Interviewer: The target is flavodoxin from Lactobacillaceae, with the sequence: MATAKIVFASMTGNNEEIAEIVQEGLEDAGVDVDVTEISQADASEFEDVDICIIATYTYGEANLPDEAQDFFEDLQTVDLTGKVYGCCGSGDTFYDNFCSAVDDFSKVFADNGAIQGAPNVKIDLAPETEDIEKLDQFTAQIVAKQKELG

The starting minibinder is: GRREELERRFREKMRRASAASKEAQREARAVLEGGGEEALEAAIEYAEELEDIVEEVFDDPELIGVASELQRDFLRDHAKKLAEIVEELLQ

Structure prediction before any mutation:
């Protein structure tokens, strides 16, 4: 049974919902999933699972949530060789840096040796039916990549 | 406990605010693209829903008390931007 850890940062509840959608898809595929809010998360725990997932917001002029800064810095030194990762999140098209936090985390996972399981998913504000379908596809691709490598 | 319940209620209001803003923006875009009076009325309705949520939060010391500065900024910013959008549509 593959294992997964989802770490989320949520301001409006949108990314908590995104994390729940991904969690349900992984569990339906038989993956054992831990979901943790980013201020309570330990980046080194990604070494203990097969699948690493971030669901994060981007708001205003900031590139990363304030509560994600320590986690993001700690993640820089975690060896993720052989892990499958996925990055998703919601942003706000009122700002030019739409979902930049998703891309920033994706780069760290890749730099640290993880294998991308699916393209990043970027959602404007609250998830809708179309967004849920994208998240389901994202989750299915991640599971398929993990099975291929495992 | 009481704080957990307040946080749950506040998170629900944030989710509603985010959804209302998205719907208002969608309807406003529809008006600009040639949509009829229905789209304009919907844009106004969703913008008003957001304004109501802002009032509910800011008038309740317990709810505003669990809000972070960033969450307060989100509510103010979206309410202001939607009001500006609606005002332009009515011109």
């Amino acid at each position: 049974m593959a294992t997964a850890k989802i770490v989320f940062a949520s301001m409006t509840g949108n990314n908590e919902e995104i994390a729940e959608i991904v969690q349900e898809g992984l569990e339906d595929a038989g993956v054992d999933v831990d979901v943790t809010e980013i201020s309570q998360a330990d980046a080194s725990e990604f070494e203990d699972v097969d699948i690493c997932i971030i669901a994060t917001y981007t708001y205003g002029e900031a590139n990363l949530p304030d509560e994600a800064q320590d986690f993001f810095e700690d993640l820089q030194t975690v060896d993720l060789t052989g892990k499958v990762y996925g990055c998703c999140g919601s942003g706000d098209t009122f700002y030019d840096n739409f979902c930049s936090a998703v891309d920033d985390f994706s780069k760290v996972f890749a730099d640290n040796g993880a294998i991308q399981g699916a393209p990043n998913v970027k959602i404007d504000l609250a998830p809708e039916t179309e967004d849920i379908e994208k998240l389901d596809q994202f989750t299915a691709q991640i599971v398929a990549k993990q099975k291929e490598l495992g | 406990g009481r704080r957990e319940e307040l946080e749950r209620r506040f998170r629900e209001k944030m989710r509603r605010a985010s959804a209302a803003s998205k719907e208002a923006q969608r309807e406003a875009r529809a008006v600009l693209e040639g949509g009829g009076e229905e789209a304009l009325e919907a844009a106004i309705e969703y913008a008003e829903e957001l304004e109501d949520i802002v009032e509910e939060v800011f008038d309740d010391p317990e709810l505003i008390g669990v809000a972070s500065e960033l969450q307060r900024d989100f509510l103010r910013d979206h309410a202001k931007k939607l009001a500006e959008i609606v005002e332009e549509l009515l011109q």

Designer: Every structure and binding outcome here comes from prediction, and none has been measured.

Interviewer: Is the binder substitution F74L an improvement or a regression over the starting design?

Designer: A large predicted regression. F74, on helix 4, nestles against the target's M11, T12, Y59 and L125. With leucine, no reliable complex emerges, perhaps because the smaller side chain cannot span that surface.

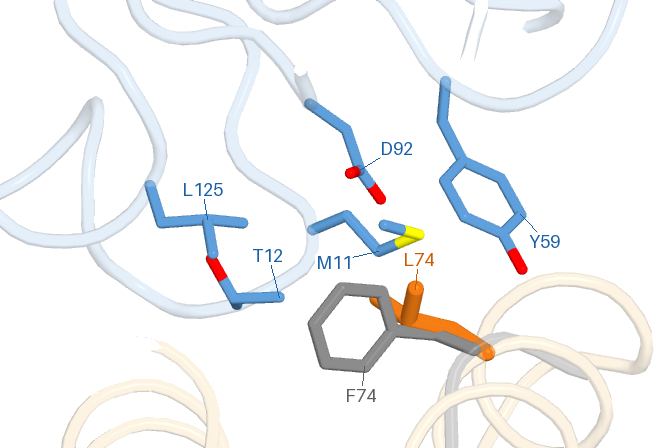
F74L laid onto the earlier design's pose, with the old side chain gray, the new one orange and target residues M11, T12, Y59, D92 and L125 blue. Dashes in these pictures mark polar contacts in a single prediction; some don't hold up in repeat predictions, and the text doesn't count them.

Interviewer: How does K81R compare with the starting design?

Designer: It is predicted to do far better, and becomes the best design so far. On helix 4, lysine rests against target F94. Arginine keeps that contact and adds a salt bridge to target D92, plausibly because its flat, charged tip suits both a ring and a carboxylate. Meanwhile, binder D77 switches its hydrogen bond from target Y95 to Y59, and binder Q25 and H78 lose their packing against F94.

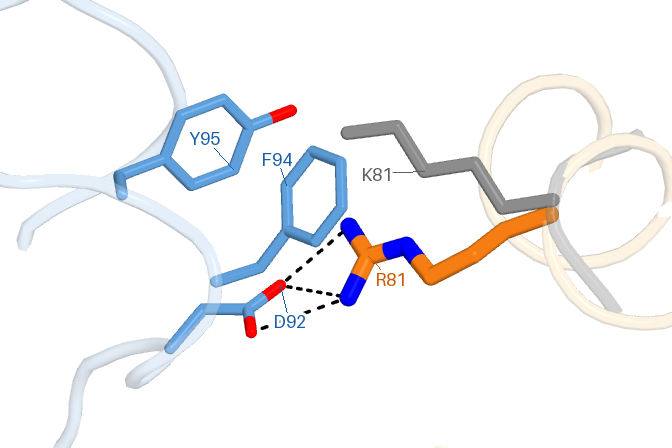
K81R with target residues D92, F94 and Y95.

Interviewer: With K81R carried forward, is R15Y bad news for binding?

Designer: Neither good nor bad in the predictions, so R15 stays. On helix 1, arginine lies against target G13, whereas tyrosine hydrogen-bonds to target E17 and touches E17, A126 and P127. Both make a backbone-to-backbone hydrogen bond with target T12, which may explain the tolerance.

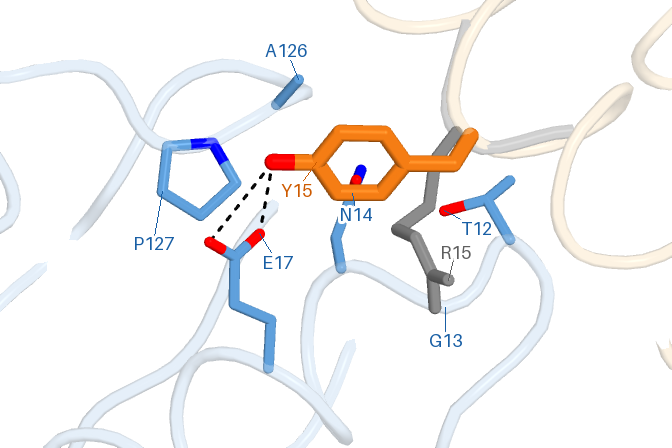
R15Y with target residues T12, G13, N14, E17, A126 and P127.

Interviewer: Is R81L a step forward or back from the best design so far?

Designer: A long predicted step back, leaving the binder's placement uncertain. Leucine might still cover target F94, but it has no charge to pair with target D92 as arginine does.

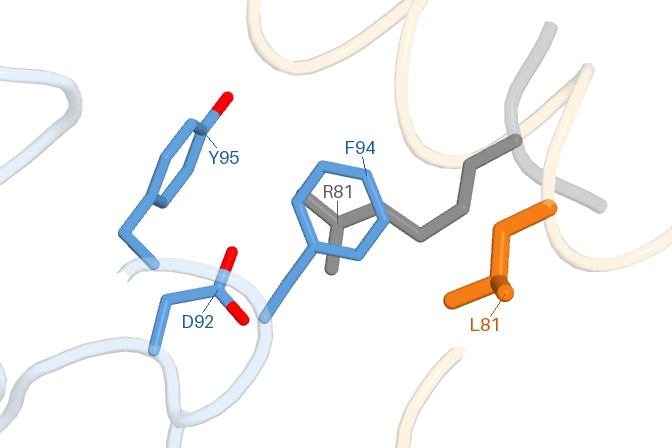
R81L with target residues D92, F94 and Y95.

Interviewer: How does the Q25Y mutant measure up?

Designer: It is expected to underperform badly. Glutamine on helix 1 only grazes target L125. Tyrosine packs against it, but binder K22 loses its packing against target D124 and its salt bridge to target E128. The ring may be disturbing a more valuable neighbour.

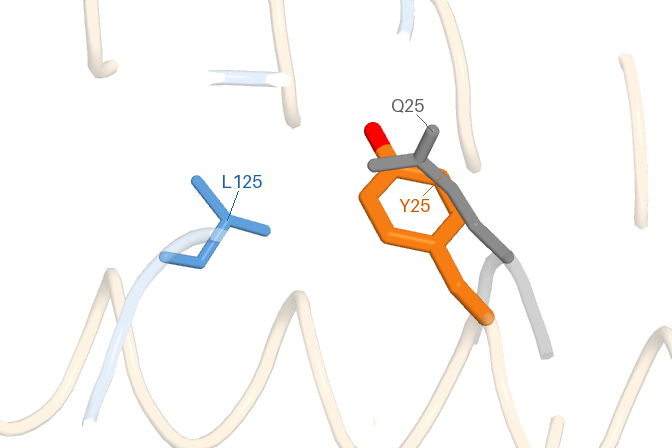
Q25Y with target residue L125.

Interviewer: Is Q71E bad news?

Designer: Yes, very bad in the predictions, with no dependable binding arrangement. Q71, on helix 4, touches target M11 and hydrogen-bonds to its backbone. Glutamate is similar in shape, but lacks the amide's hydrogen-bond donor and brings negative charge to an acidic target. Either could matter.

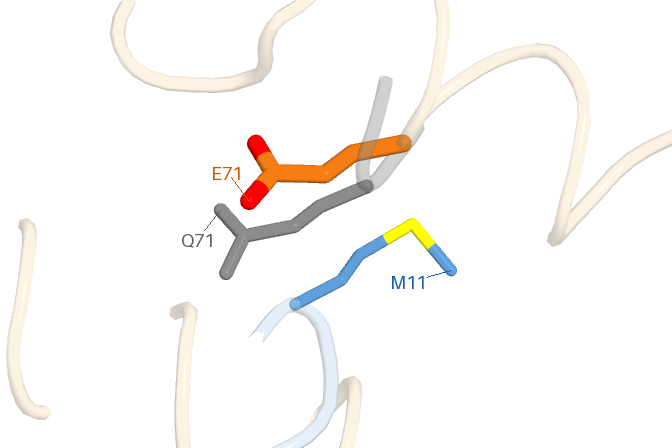
Q71E with target residue M11.

Interviewer: And Q71W, an improvement or a regression?

Designer: A large computed regression, again without a settled complex. Tryptophan is probably too bulky to reproduce glutamine's close approach to the backbone of target M11.

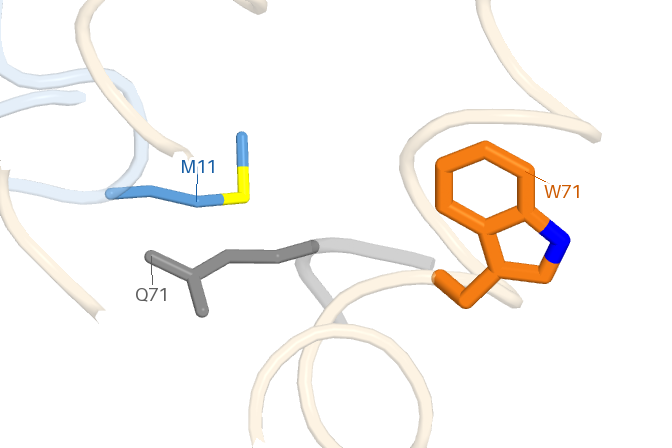
Q71W laid onto the earlier design's pose, with target residue M11.

Interviewer: How does H78Y affect the binder?

Designer: It is predicted to fall far short of the best design so far. H78, on helix 4, hydrogen-bonds to target D92 and leans on target L125. The mutant cannot be placed with confidence, possibly because the longer tyrosine overshoots the spot where histidine meets D92.

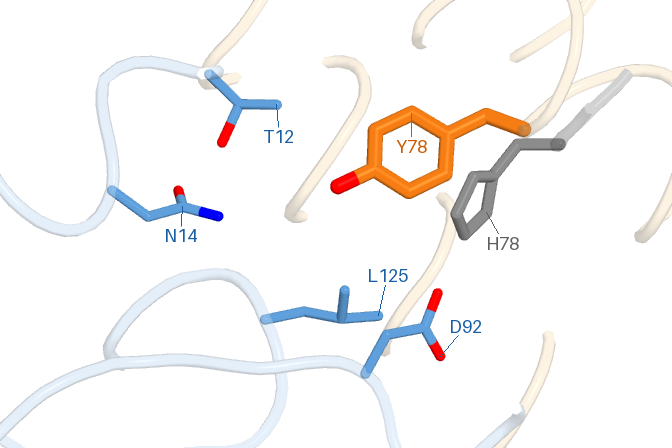
H78Y with target residues T12, N14, D92 and L125.

Interviewer: Is E23R bad news for binding?

Designer: No, the prediction is very good news, and this mutant becomes the best design so far. On helix 1, glutamate sits close to the similarly charged target E128. Arginine turns that likely repulsion into a salt bridge. Compared with K81R alone, binder F74 also gains a backbone hydrogen bond to target Y59.

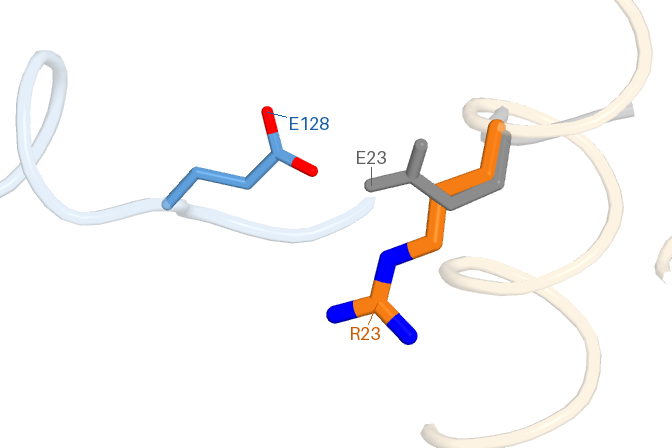
E23R with target residue E128.

Interviewer: With E23R and K81R in place, is L70H a gain or a loss?

Designer: A large predicted loss. Leucine on helix 4 contacts target M11, Y57 and Y59, while histidine retains only Y59. Binder F74 and D77 also lose their hydrogen bonds to Y59, and F74 stops packing against it. A polar ring seems poorly suited to this hydrophobic patch.

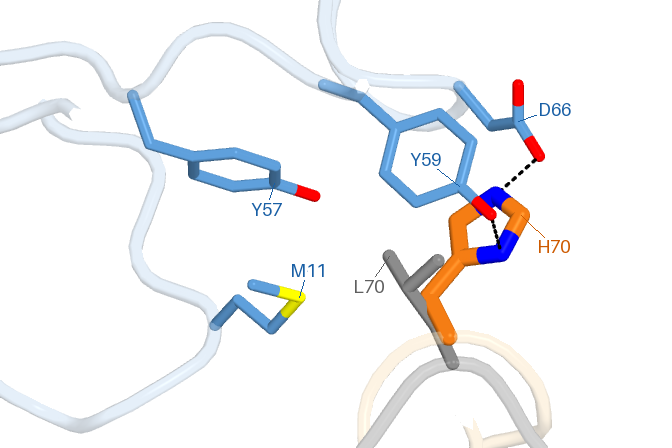
L70H with target residues M11, Y57, Y59 and D66.

Interviewer: How does R81Y compare with the best design so far?

Designer: It is expected to do far worse, and yields no convincing complex. Tyrosine could in principle stack on target F94, but like leucine it cannot replace arginine's salt bridge to target D92.

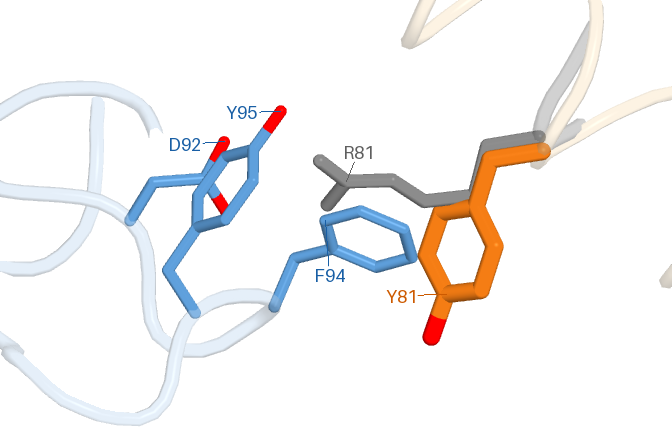
R81Y with target residues D92, F94 and Y95.

Interviewer: Does A19L spell trouble?

Designer: Yes, predicted binding is worse. Alanine on helix 1 just brushes target A126, while leucine presses against A126 and E128. The added contact doesn't explain the decline, though a greasy group beside a carboxylate may be unfavorable.

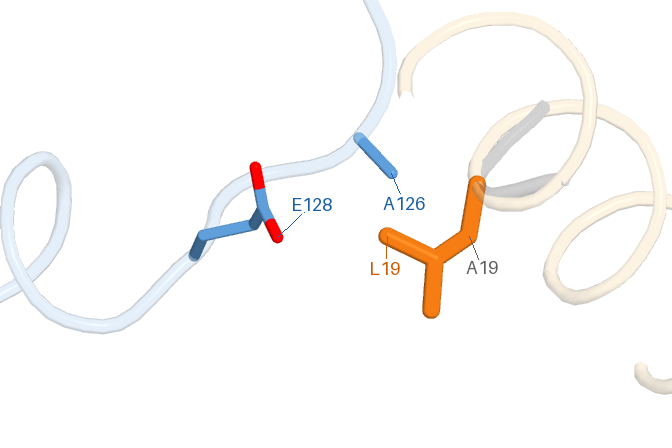
A19L with target residues A126 and E128.

Interviewer: Is S21A an improvement or a regression?

Designer: A predicted regression. The substitution removes a hydroxyl from helix 1, but serine and alanine both scarcely reach target L125, so the contacts offer no explanation.

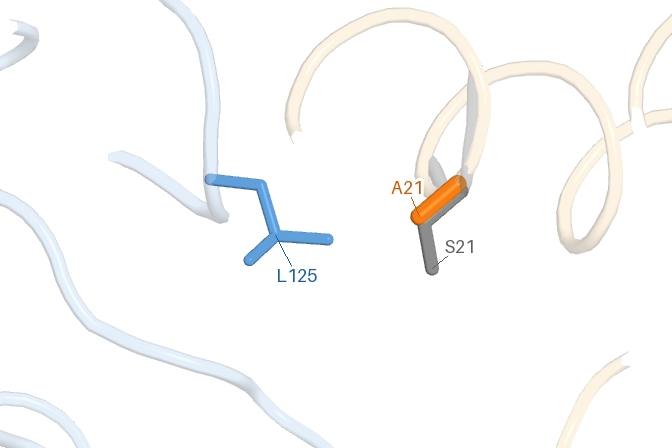
S21A with target residue L125.

Interviewer: How does the H78M mutant fare?

Designer: It is predicted to underperform by a wide margin. Methionine only skims target D92, giving up histidine's hydrogen bond there and its packing against target L125. Binder F74 loses its packing against L125 too. Together with H78Y, this suggests the site needs histidine's compact shape and polarity.

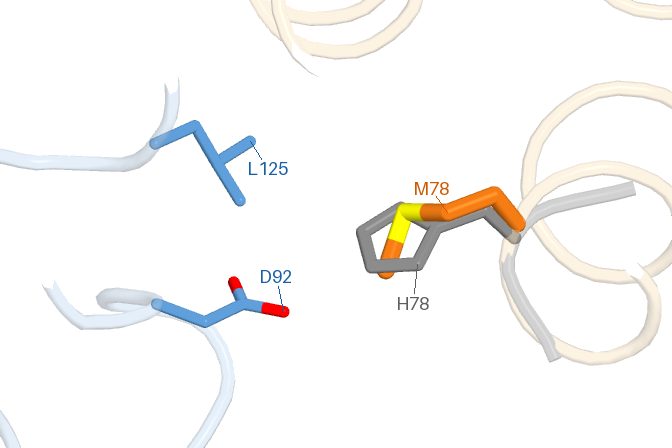
H78M with target residues D92 and L125.

Interviewer: Is F74V bad news?

Designer: Yes, the expected loss is severe, with no trustworthy placement on the target. Valine probably cannot fill the space phenylalanine occupies among target M11, T12, Y59 and L125, and its branching next to the backbone is also less suited to a helix.

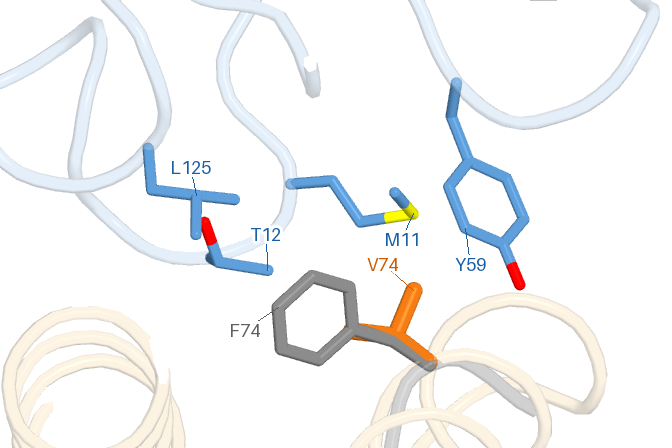
F74V with target residues M11, T12, Y59 and L125.

Interviewer: Does R26N move the design forward or back?

Designer: Back, according to the prediction. Arginine on helix 1 forms a salt bridge with target E128, whereas the short, neutral asparagine makes no lasting contact. Binder K22 also loses its bridge to E128, so these charged contacts may support one another.

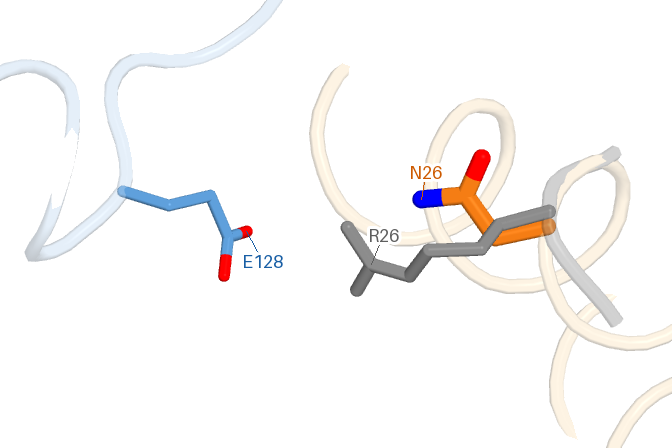
R26N with target residue E128.

Interviewer: How does D77Y compare with the best design so far?

Designer: It is predicted to do far worse. On helix 4, aspartate's hydrogen bond to target Y59 gives way to tyrosine packing against target F94. Binder D73 picks up a hydrogen bond to Y59, but the new contacts apparently don't compensate.

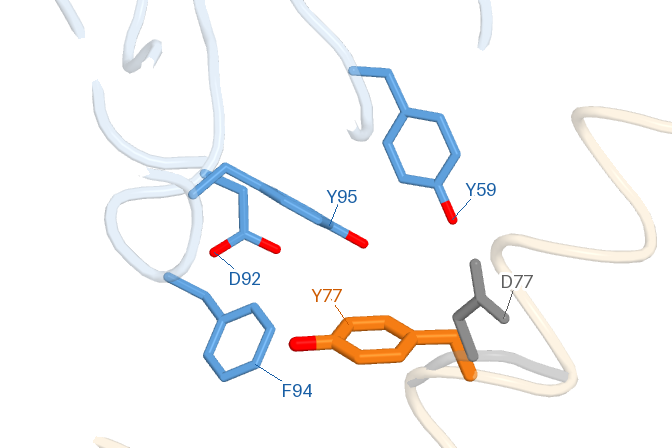
D77Y with target residues Y59, D92, F94 and Y95.

Interviewer: Which design is best overall?

Designer: The one carrying E23R and K81R, predicted to bind far better than the start: GRREELERRFREKMRRASAASKRAQREARAVLEGGGEEALEAAIEYAEELEDIVEEVFDDPELIGVASELQRDFLRDHAKRLAEIVEELLQ

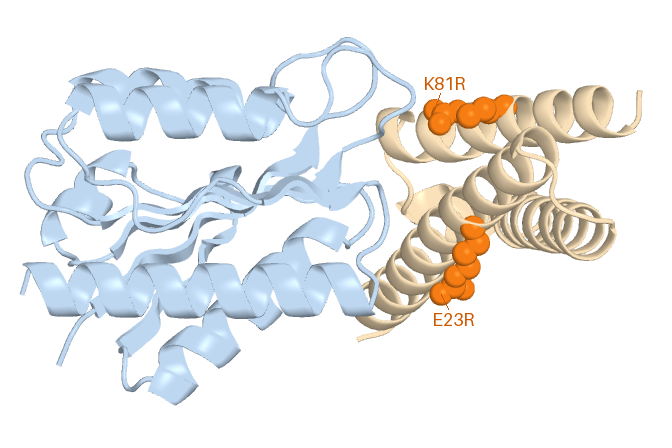
The whole final complex, with the target pale blue, the binder pale orange and the side chains changed by E23R and K81R as orange spheres.

Interviewer: What does this target want from a binder?

Designer: The predictions favor a hydrophobic centre flanked by positive charge. On binder helix 4, that means leucine at 70 against target M11, Y57 and Y59, and phenylalanine at 74 reaching from target M11 to L125. Around them, they favor well-fitted polar groups: binder Q71 for the backbone of target M11, binder D77 for target Y59, and binder H78 for target D92. Arginine at 81 serves both D92 and F94 on the target.

On helix 1, they favor binder K22, R23 and R26 around target E128, with K22 also reaching target D131. Binder position 15 accepts either arginine or tyrosine.

They disfavor acidic residues at binder positions 23 and 71, smaller aliphatic side chains at 74, histidine at 70, alanine at 21, and losing the charge at 26 or 81. They also argue against adding bulk at 19, 25, 71, 77 or 78, even where it creates new packing.